An Antibody Fv Against a TIGR01784-Family Protein, Substitution by Substitution

The target is a transposase/invertase of the TIGR01784 family from Bacillaceae, and the sequence used here may be only one domain of it.

Target sequence: MLRRKDLLTTTELLEVRKLQNLILGSNSIFKTKRLERRIYEICENAEKRYHEFKGVKNERMDEISRIQDARREGKKEGVKEVVMALRNSGMQLKEISSYTHIDVQELELLLKE

Starting Fv, heavy chain (HC) and light chain (LC), each numbered sequentially from its first residue: VH: QVQLQESGPGLVAPSQSLSITCTVSGFSLSRYYMNWVRQPPGKGLEWLGMIGLFDTTKYNSALKSRLSISKDNSKSQVFLKMNSLHTDDTARYYCARADDVLMKYWGQGTTLTVSS VL: DIVLTQSPASLSASVGETVTITCRASGNIDTNLAWYQQKQGKSPQLLVYYASRLEDGVPSRFSGSGSGTQYSLKINSLQPEDFGSYYCQHYHTFPLTFGGGTKLEIK

Computed backbone of the complex, before any changes:
């Protein structure tokens, strides 16, 4: 659980630390178990968020590869088509940028018609 | 199959520090409370402390200034450290896995003798 | 801290007898009490939890009872394998504490 701290947002990490301090200060076994359940839920949500992201990346690797091929071949319309498909599947431009190494500004220009 | 095994130095001089390792198999340390319990020769059981699911620790009130419990989930190991040893710390030291808070699985224990 | 006082500290009995061991808590532990058996040279083994529930595999001649601050372990028709030491332990609040133990010896 805590070994996946890299999956937590800053807000989530602060909440986990607050919960850990409450556990340390409590002699109640019932309260301790309740607080641990809350920490578990935070970590589980973060892992779910990561696996959803990783699953989208894996399912879209074919499309990402086609973008790189189209750029290498100078096929600007092919790049635009796949970028739009990734957008329509719910991927943000920031995410497309990180996978394809195309700047967000370039992606924005590509999508202007 | 759940297995727990303690290992330690066996013999230590007074005023030195103790380090005992509990190596586990058959389960993940991240899912269970791990406890340390000791038993002086011919005497009863004394709870020393535990480490919880999220690395939070609880200790025996009389000993907490000298105790430290930690774990390494990747090595499947739990560690007990005790500073400023006295001859009264001579005992058999057990690690135990709690199901919930009930110590259901115990190691065989390792003996520590504190003597000059 | 909750202190558990076991009595008697030692007990001699014959095979076939019925014995009762008591555990008194210094404060209400609300049935959050376990009993452990420790045979000579062995690690403790859980017998009873929530004051009265038998752990799987424990013979029905063992029974636990009690509430509040008063608890007992009863062993009907003692068998040779029942001789050893018995400990109560609470898990109501931290720190966890054990009773002083009861050594059950063959008469």
């Amino acid at each position: 659980m805590l070994r996946r701290k890299d999956l937590l947002t800053t807000t989530e990490l602060l909440e986990v630390r607050k919960l850990q301090n409450l556990i340390l200060g409590s002699n109640s076994i019932f309260k301790t178990k309740r607080l641990e359940r809350r920490i578990y839920e935070i970590c589980e949500n973060a892992e779910k968020r990561y696996h959803e992201f990783k699953g989208v990346k894996n399912e879209r690797m074919d499309e990402i590869s086609r973008i790189q091929d189209a750029r290498r071949e100078g096929k600007k319309e092919g790049v635009k088509e796949v970028v739009m498909a990734l957008r329509n599947s719910g991927m943000q431009l920031k995410e497309i940028s990180s996978y394809t190494h195309i700047d967000v500004q370039e992606l924005e220009l590509l999508l202007k018609e | 199959q759940v297995q727990l095994q303690e290992s330690g130095p066996g013999l230590v001089a007074p005023s030195q520090s103790l380090s005992i390792t509990c190596t586990v198999s058959g389960f993940s340390l991240s899912r269970y409370y791990m406890n340390w319990v000791r038993q002086p020769p011919g005497k009863g059981l004394e709870w020393l402390g535990m480490i919880g699911l999220f690395d939070t620790t609880k200790y025996n009130s009389a000993l907490k200034s000298r105790l430290s419990i930690s774990k390494d989930n990747s090595k499947s190991q739990v560690f007990l450290k005790m500073n400023s040893l006295h001859t009264d710390d001579t005992a058999r030291y057990y690690c135990a896995r709690a199901d919930d808070v009930l110590m259901k699985y115990w190691g065989q224990g390792t003996t520590l003798t504190v003597s000059s | 801290d909750i202190v558990l006082t076991q009595s008697p500290a030692s007990l001699s009995a014959s095979v076939g007898e019925t014995v009762t061991i008591t555990c008194r808590a210094s404060g209400n532990i609300d049935t959050n009490l376990a009993w452990y058996q420790q045979k000579q040279g062995k690690s403790p083994q859980l017998l009873v939890y929530y004051a009265s529930r038998l752990e799987d595999g424990v013979p029905s001649r063992f029974s636990g009872s009690g509430s509040g601050t008063q608890y007992s372990l009863k062993i009907n028709s003692l068998q040779p394998e029942d001789f050893g030491s018995y400990y109560c332990q609470h898990y109501h609040t931290f720190p966890l504490t054990f009773g002083g133990g009861t050594k059950l010896e063959i008469k």

Every structure and every change in binding described here was computed by a model that scores predicted interfaces; nothing was measured in a laboratory.

The first variant carried HC S30P, in CDR-H1. It is predicted to be neutral, so the parent sequence stayed as it was. HC Ser30 had no lasting contact with the target, and neither did the proline that replaced it. With nothing gained or lost at the interface, a flat result is unsurprising.

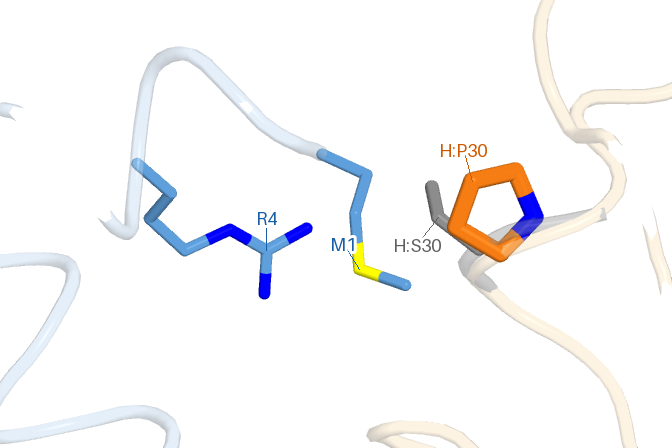
HC S30P near target residues Met1 and Arg4, with the old side chain in gray, the new one in orange and the target in blue. Throughout, dashed lines are the polar contacts of just the one model drawn; the text goes by what most predictions agree on, which may be fewer bonds.

The next variant combined HC T56S in CDR-H2 with LC F94L in CDR-L3. Together they are predicted to destabilize the complex, and the parent sequence was kept. HC Thr56 had rested against target Ile23 and Leu24. LC Phe94 had packed against target Asn27, Ile29 and Thr32 while sharing a backbone-to-backbone hydrogen bond with Asn27. Neither replacement could be placed reliably by the model. Serine lacks threonine's methyl group and leucine lacks phenylalanine's aromatic ring, so both sites probably lost nonpolar surface, but this pair cannot show which loss mattered more.

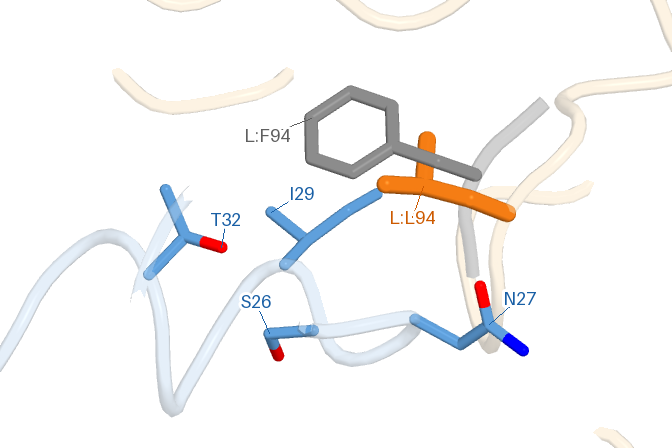
LC F94L, with target residues Ser26, Asn27, Ile29 and Thr32.

HC Y33N, in CDR-H1, followed. This substitution is predicted to be deleterious and was not carried forward. In the parent sequence, HC Tyr33 both packed against target Glu36 and hydrogen-bonded to it. The position of the asparagine was too uncertain to assign contacts. Asparagine is polar but much smaller and has no aromatic ring, so the likely cost is the broad surface that tyrosine offered.

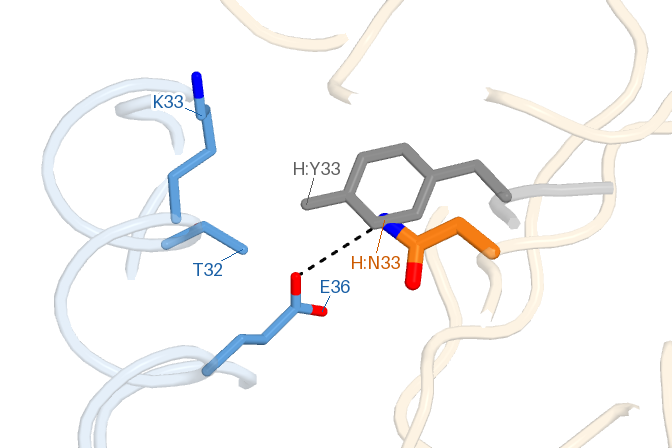
HC Y33N, with target residues Thr32, Lys33 and Glu36.

A light-chain variant then paired LC H92L with LC T93H, neighbors in CDR-L3. The pair is predicted to be neutral, leaving the parent sequence unchanged. LC His92 had made only slight contact with target Ile29, and the leucine did the same. LC Thr93 had grazed target Asn27 and Ile29, whereas the histidine settled more firmly against Asn27. That modest shift brought no overall predicted benefit, perhaps because both residues sit at the margin of the contact.

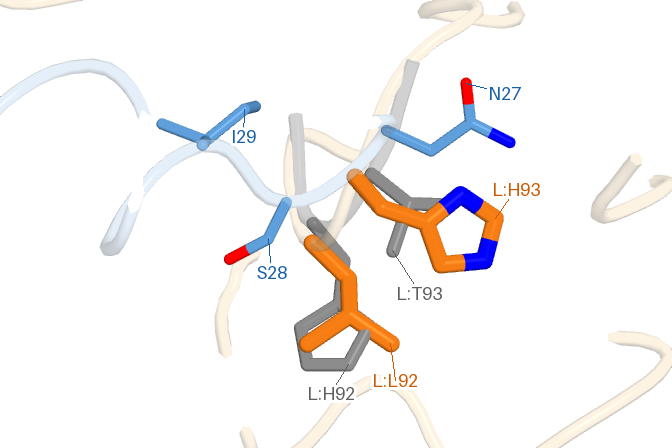
LC H92L and LC T93H, with target residues Asn27, Ser28 and Ile29.

The following variant changed two adjacent CDR-H2 residues, HC F54Q and HC D55I. The combination is predicted to destabilize the complex, and it was set aside. HC Phe54 had been a broad contact, packing against target Met1, Leu2, Glu36, Ile39 and Tyr40, while its backbone hydrogen-bonded to Gln20. HC Asp55 had no lasting contact. The model gave no dependable position for either new side chain. Putting polar glutamine where an aromatic ring met several nonpolar residues is a plausible cause, though the isoleucine's share remains unknown.

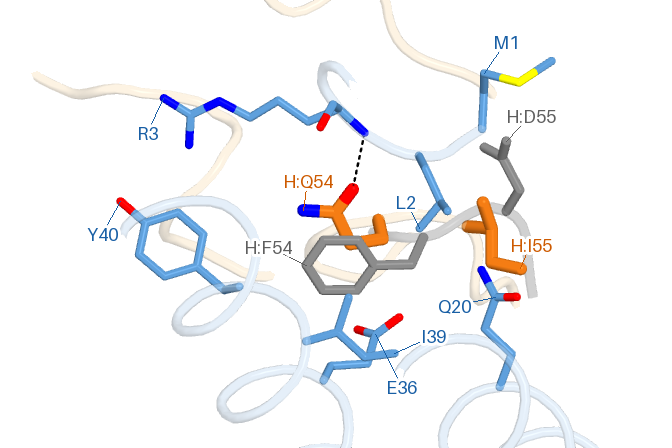
HC F54Q and HC D55I, with target residues Met1, Leu2, Arg3, Gln20, Glu36, Ile39 and Tyr40.

HC L53P, also in CDR-H2, came next. It is predicted to be deleterious, so leucine remained. HC Leu53 had packed against target Glu36, and no trustworthy contact could be assigned to the proline. Proline's ring restricts the backbone, which may have disturbed the loop as well as removing leucine's side chain.

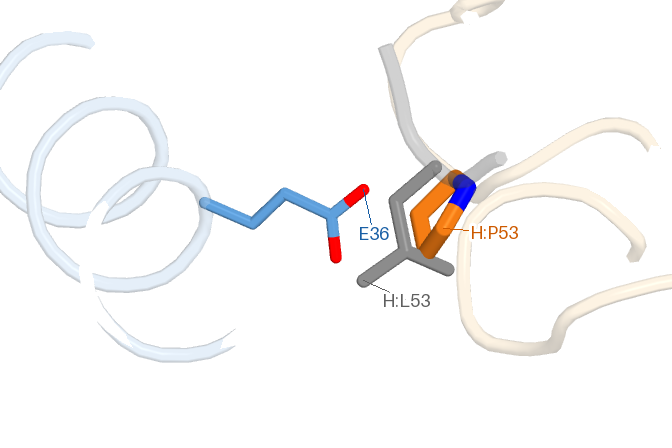
HC L53P, with target residue Glu36.

HC T56Q returned to a position already seen in a pair, this time alone. The variant is predicted to destabilize the complex, and the parent sequence stood. Threonine's contacts with target Ile23 and Leu24 were replaced by a glutamine whose placement was unclear. Glutamine is longer and more polar, and so probably a poorer match for these two nonpolar residues.

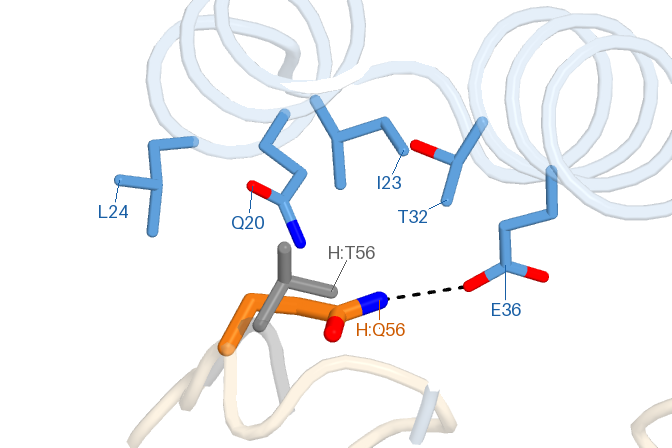
HC T56Q, with target residues Gln20, Ile23, Leu24, Thr32 and Glu36.

The next variant carried HC G52L, again in CDR-H2. It is predicted to stabilize the complex by a large margin, and it became the new parent sequence. HC Gly52 had only skimmed target Glu36, while the leucine packed against it. Other contacts appeared too: the backbone of HC Leu53 hydrogen-bonded to Glu36, HC Lys58 packed against target Ile23, and HC Val101 packed against target Ile29. Glycine has no side chain, so the simplest inference is that leucine supplied missing contact surface.

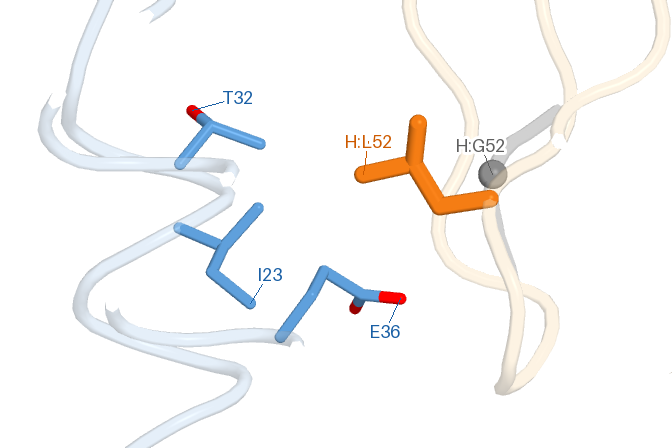
HC G52L, with target residues Ile23, Thr32 and Glu36.

On that new background, HC L53T was tried. This substitution is predicted to be neutral, and leucine was retained. The backbone hydrogen bond from position 53 to target Glu36 survived, and the threonine side chain added a second hydrogen bond to the same residue. The extra polar contact may simply have offset the loss of leucine's larger nonpolar side chain.

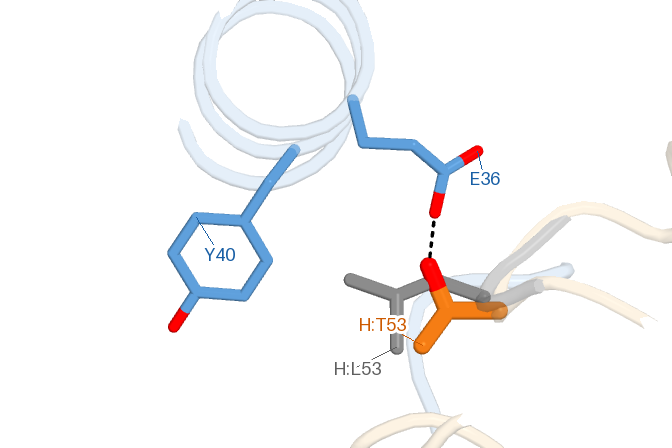
HC L53T, with target residues Glu36 and Tyr40.

HC L52I then altered the recently introduced leucine. The change is predicted to be deleterious, and HC Leu52 was kept. Leucine had packed against target Glu36, but isoleucine made only glancing contact with Ile23, Thr32 and Glu36. The packing of HC Lys58 on Ile23 and of HC Val101 on Ile29 also disappeared. The two side chains are equally large and similarly nonpolar, so their different branching is the likely reason.

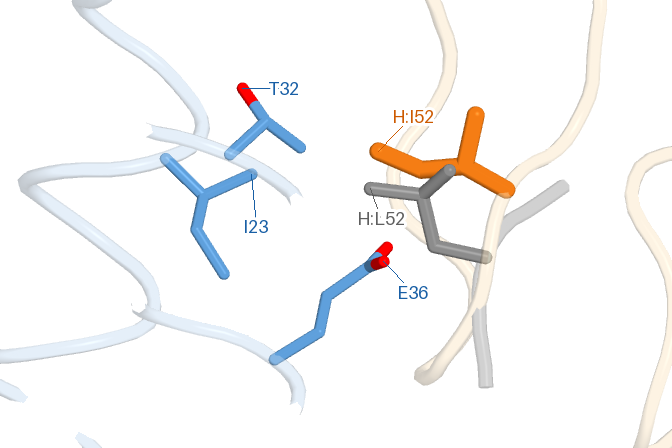
HC L52I, with target residues Ile23, Thr32 and Glu36.

HC F54W followed, exchanging one aromatic residue for a larger one. The variant is predicted to destabilize the complex, so the parent sequence did not change. HC Phe54 had packed against target Met1, Ile39, Tyr40 and Cys43. Tryptophan kept Ile39 and Cys43 but gave up Met1 and Tyr40, touching Lys5, Val16 and Gln20 instead. The backbone hydrogen bond to Gln20 remained. Aromaticity was preserved, which suggests that tryptophan's greater bulk was the difficulty.

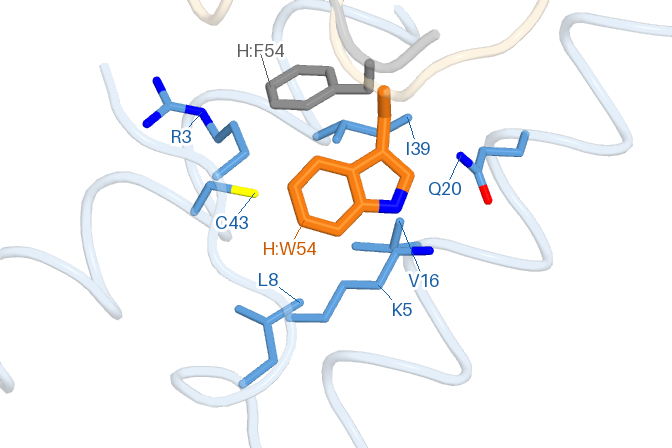
HC F54W, with target residues Arg3, Lys5, Leu8, Val16, Gln20, Ile39 and Cys43.

HC L102G moved to CDR-H3. It is predicted to be neutral, and the parent sequence was retained. Neither leucine nor glycine had a lasting contact of its own, but there were changes elsewhere. HC Asp100 exchanged its salt bridge with target Lys33 for a backbone hydrogen bond to that residue, and LC His92 gained a backbone-to-backbone hydrogen bond with Ile29. The packing of HC Lys58 on Ile23 and HC Val101 on Ile29 was lost. These gains and losses may roughly cancel.

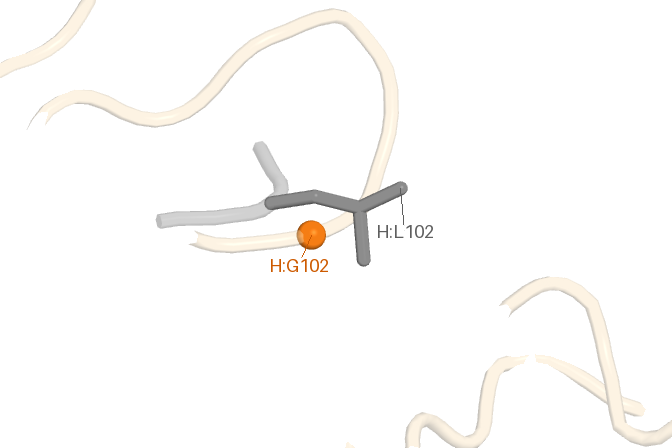
HC L102G, with no target residue close enough to be drawn.

The next variant joined HC F54W to LC L96Y, in CDR-L3. The pair is predicted to be deleterious, and neither substitution was carried forward. HC Trp54 packed against target Glu36, Ile39 and Cys43, and its backbone hydrogen bond moved from Gln20 to Glu36. LC Leu96 had barely met target Ile29, and LC Tyr96 did no more. Some contacts formed elsewhere, including HC Tyr33 with Ile29, while others were lost, including HC Leu52 with Glu36. HC F54W had also fared poorly alone, so it is a likely contributor; the effect of LC L96Y was not isolated.

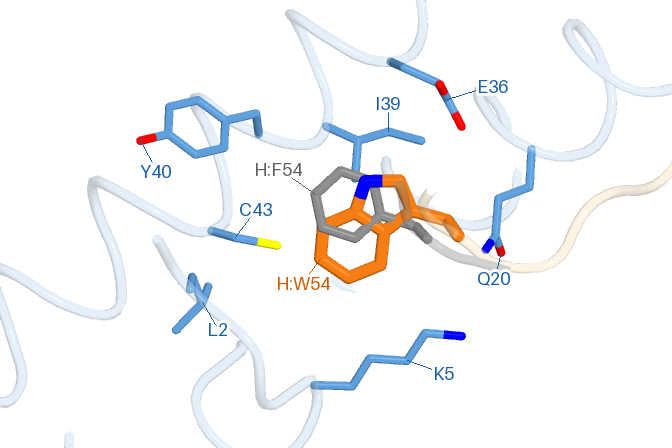
HC F54W from the variant that also carried LC L96Y, with target residues Leu2, Lys5, Gln20, Glu36, Ile39, Tyr40 and Cys43.

Two CDR-H1 substitutions, HC S30W and HC Y33W, were then made together. The pair is predicted to stabilize the complex, and both entered the parent sequence. HC Ser30 had no lasting contact, whereas HC Trp30 packed against target Leu2 and Arg3. HC Tyr33 had packed against Glu36; HC Trp33 instead packed against Ile29, Thr32 and Lys33 and hydrogen-bonded to Glu36. The packing of HC Leu52 on Glu36 was lost. Two large aromatic side chains plausibly covered more of the target, but their separate contributions are unknown.

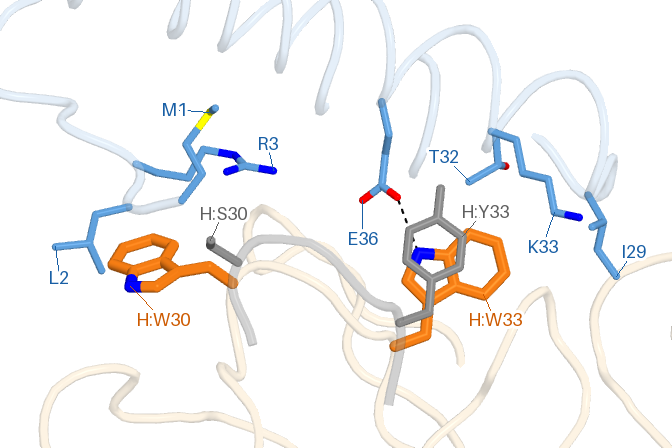
HC S30W and HC Y33W, with target residues Met1, Leu2, Arg3, Ile29, Thr32, Lys33 and Glu36.

HC A98T came next, near the start of CDR-H3. It is predicted to be beneficial and was adopted. Neither alanine nor threonine had a lasting contact with the target, so any effect must be indirect. Elsewhere, HC Arg31 gained a hydrogen bond to target Tyr40, HC Leu52 again packed against Glu36, and the backbone hydrogen bond of HC Phe54 switched from Gln20 to the backbone of Met1. The contacts do not explain how a change at position 98 would bring this about.

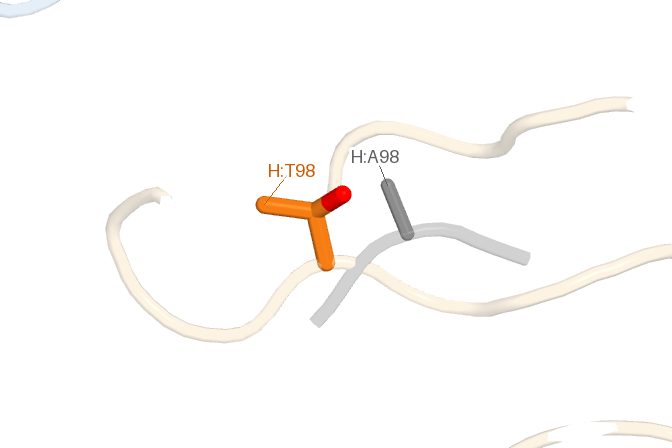
HC A98T, with no target residue close enough to be drawn.

That variant is the overall best, carrying HC S30W, Y33W, G52L and A98T, and it is predicted to be far better than the starting Fv.

Final sequence: VH: QVQLQESGPGLVAPSQSLSITCTVSGFSLWRYWMNWVRQPPGKGLEWLGMILLFDTTKYNSALKSRLSISKDNSKSQVFLKMNSLHTDDTARYYCARTDDVLMKYWGQGTTLTVSS VL: DIVLTQSPASLSASVGETVTITCRASGNIDTNLAWYQQKQGKSPQLLVYYASRLEDGVPSRFSGSGSGTQYSLKINSLQPEDFGSYYCQHYHTFPLTFGGGTKLEIK

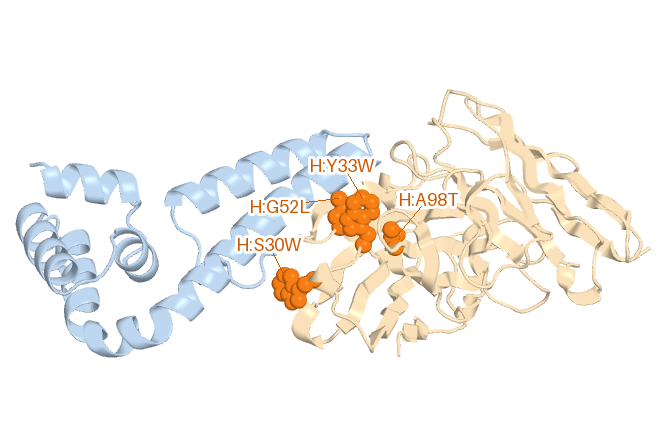
The whole final complex, with the target in pale blue, the binder in pale orange and the side chains that differ from the start as orange spheres.

What the predictions favor is a heavy chain that presents well-fitted nonpolar and aromatic side chains to this target, with polar contacts around them. HC position 52 calls for leucine: glycine leaves too little surface, and isoleucine is a poor substitute despite its similar size. Position 54 favors phenylalanine, which lies against target Leu2, Glu36, Ile39 and Tyr40 in the final model. Tryptophan was unfavorable there, and glutamine failed in a pair that leaves some doubt. Position 56 suits threonine, beside Ile23 and Leu24; glutamine was worse, as was serine when combined with LC F94L.

In CDR-H1, position 33 needs a large aromatic residue rather than asparagine. Tryptophan at both 30 and 33 was favorable as a pair, though proline at 30 made no difference. Position 53 accepts leucine or threonine, but proline is best avoided. Threonine at 98 helped for reasons that remain unclear.

Some final contacts were never tested directly. HC Lys58 hydrogen-bonds through its side chain to the backbone of Ile23, Leu24 and Ser26, and HC Asp100 uses its backbone to reach Lys33; both seem sensible to preserve. On the light chain, Phe94 is worth keeping for its contacts with Asn27, Ile29 and Thr32, although its replacement was tried only in a pair. Positions 92 and 93 look more permissive, since changing both together had no clear predicted effect.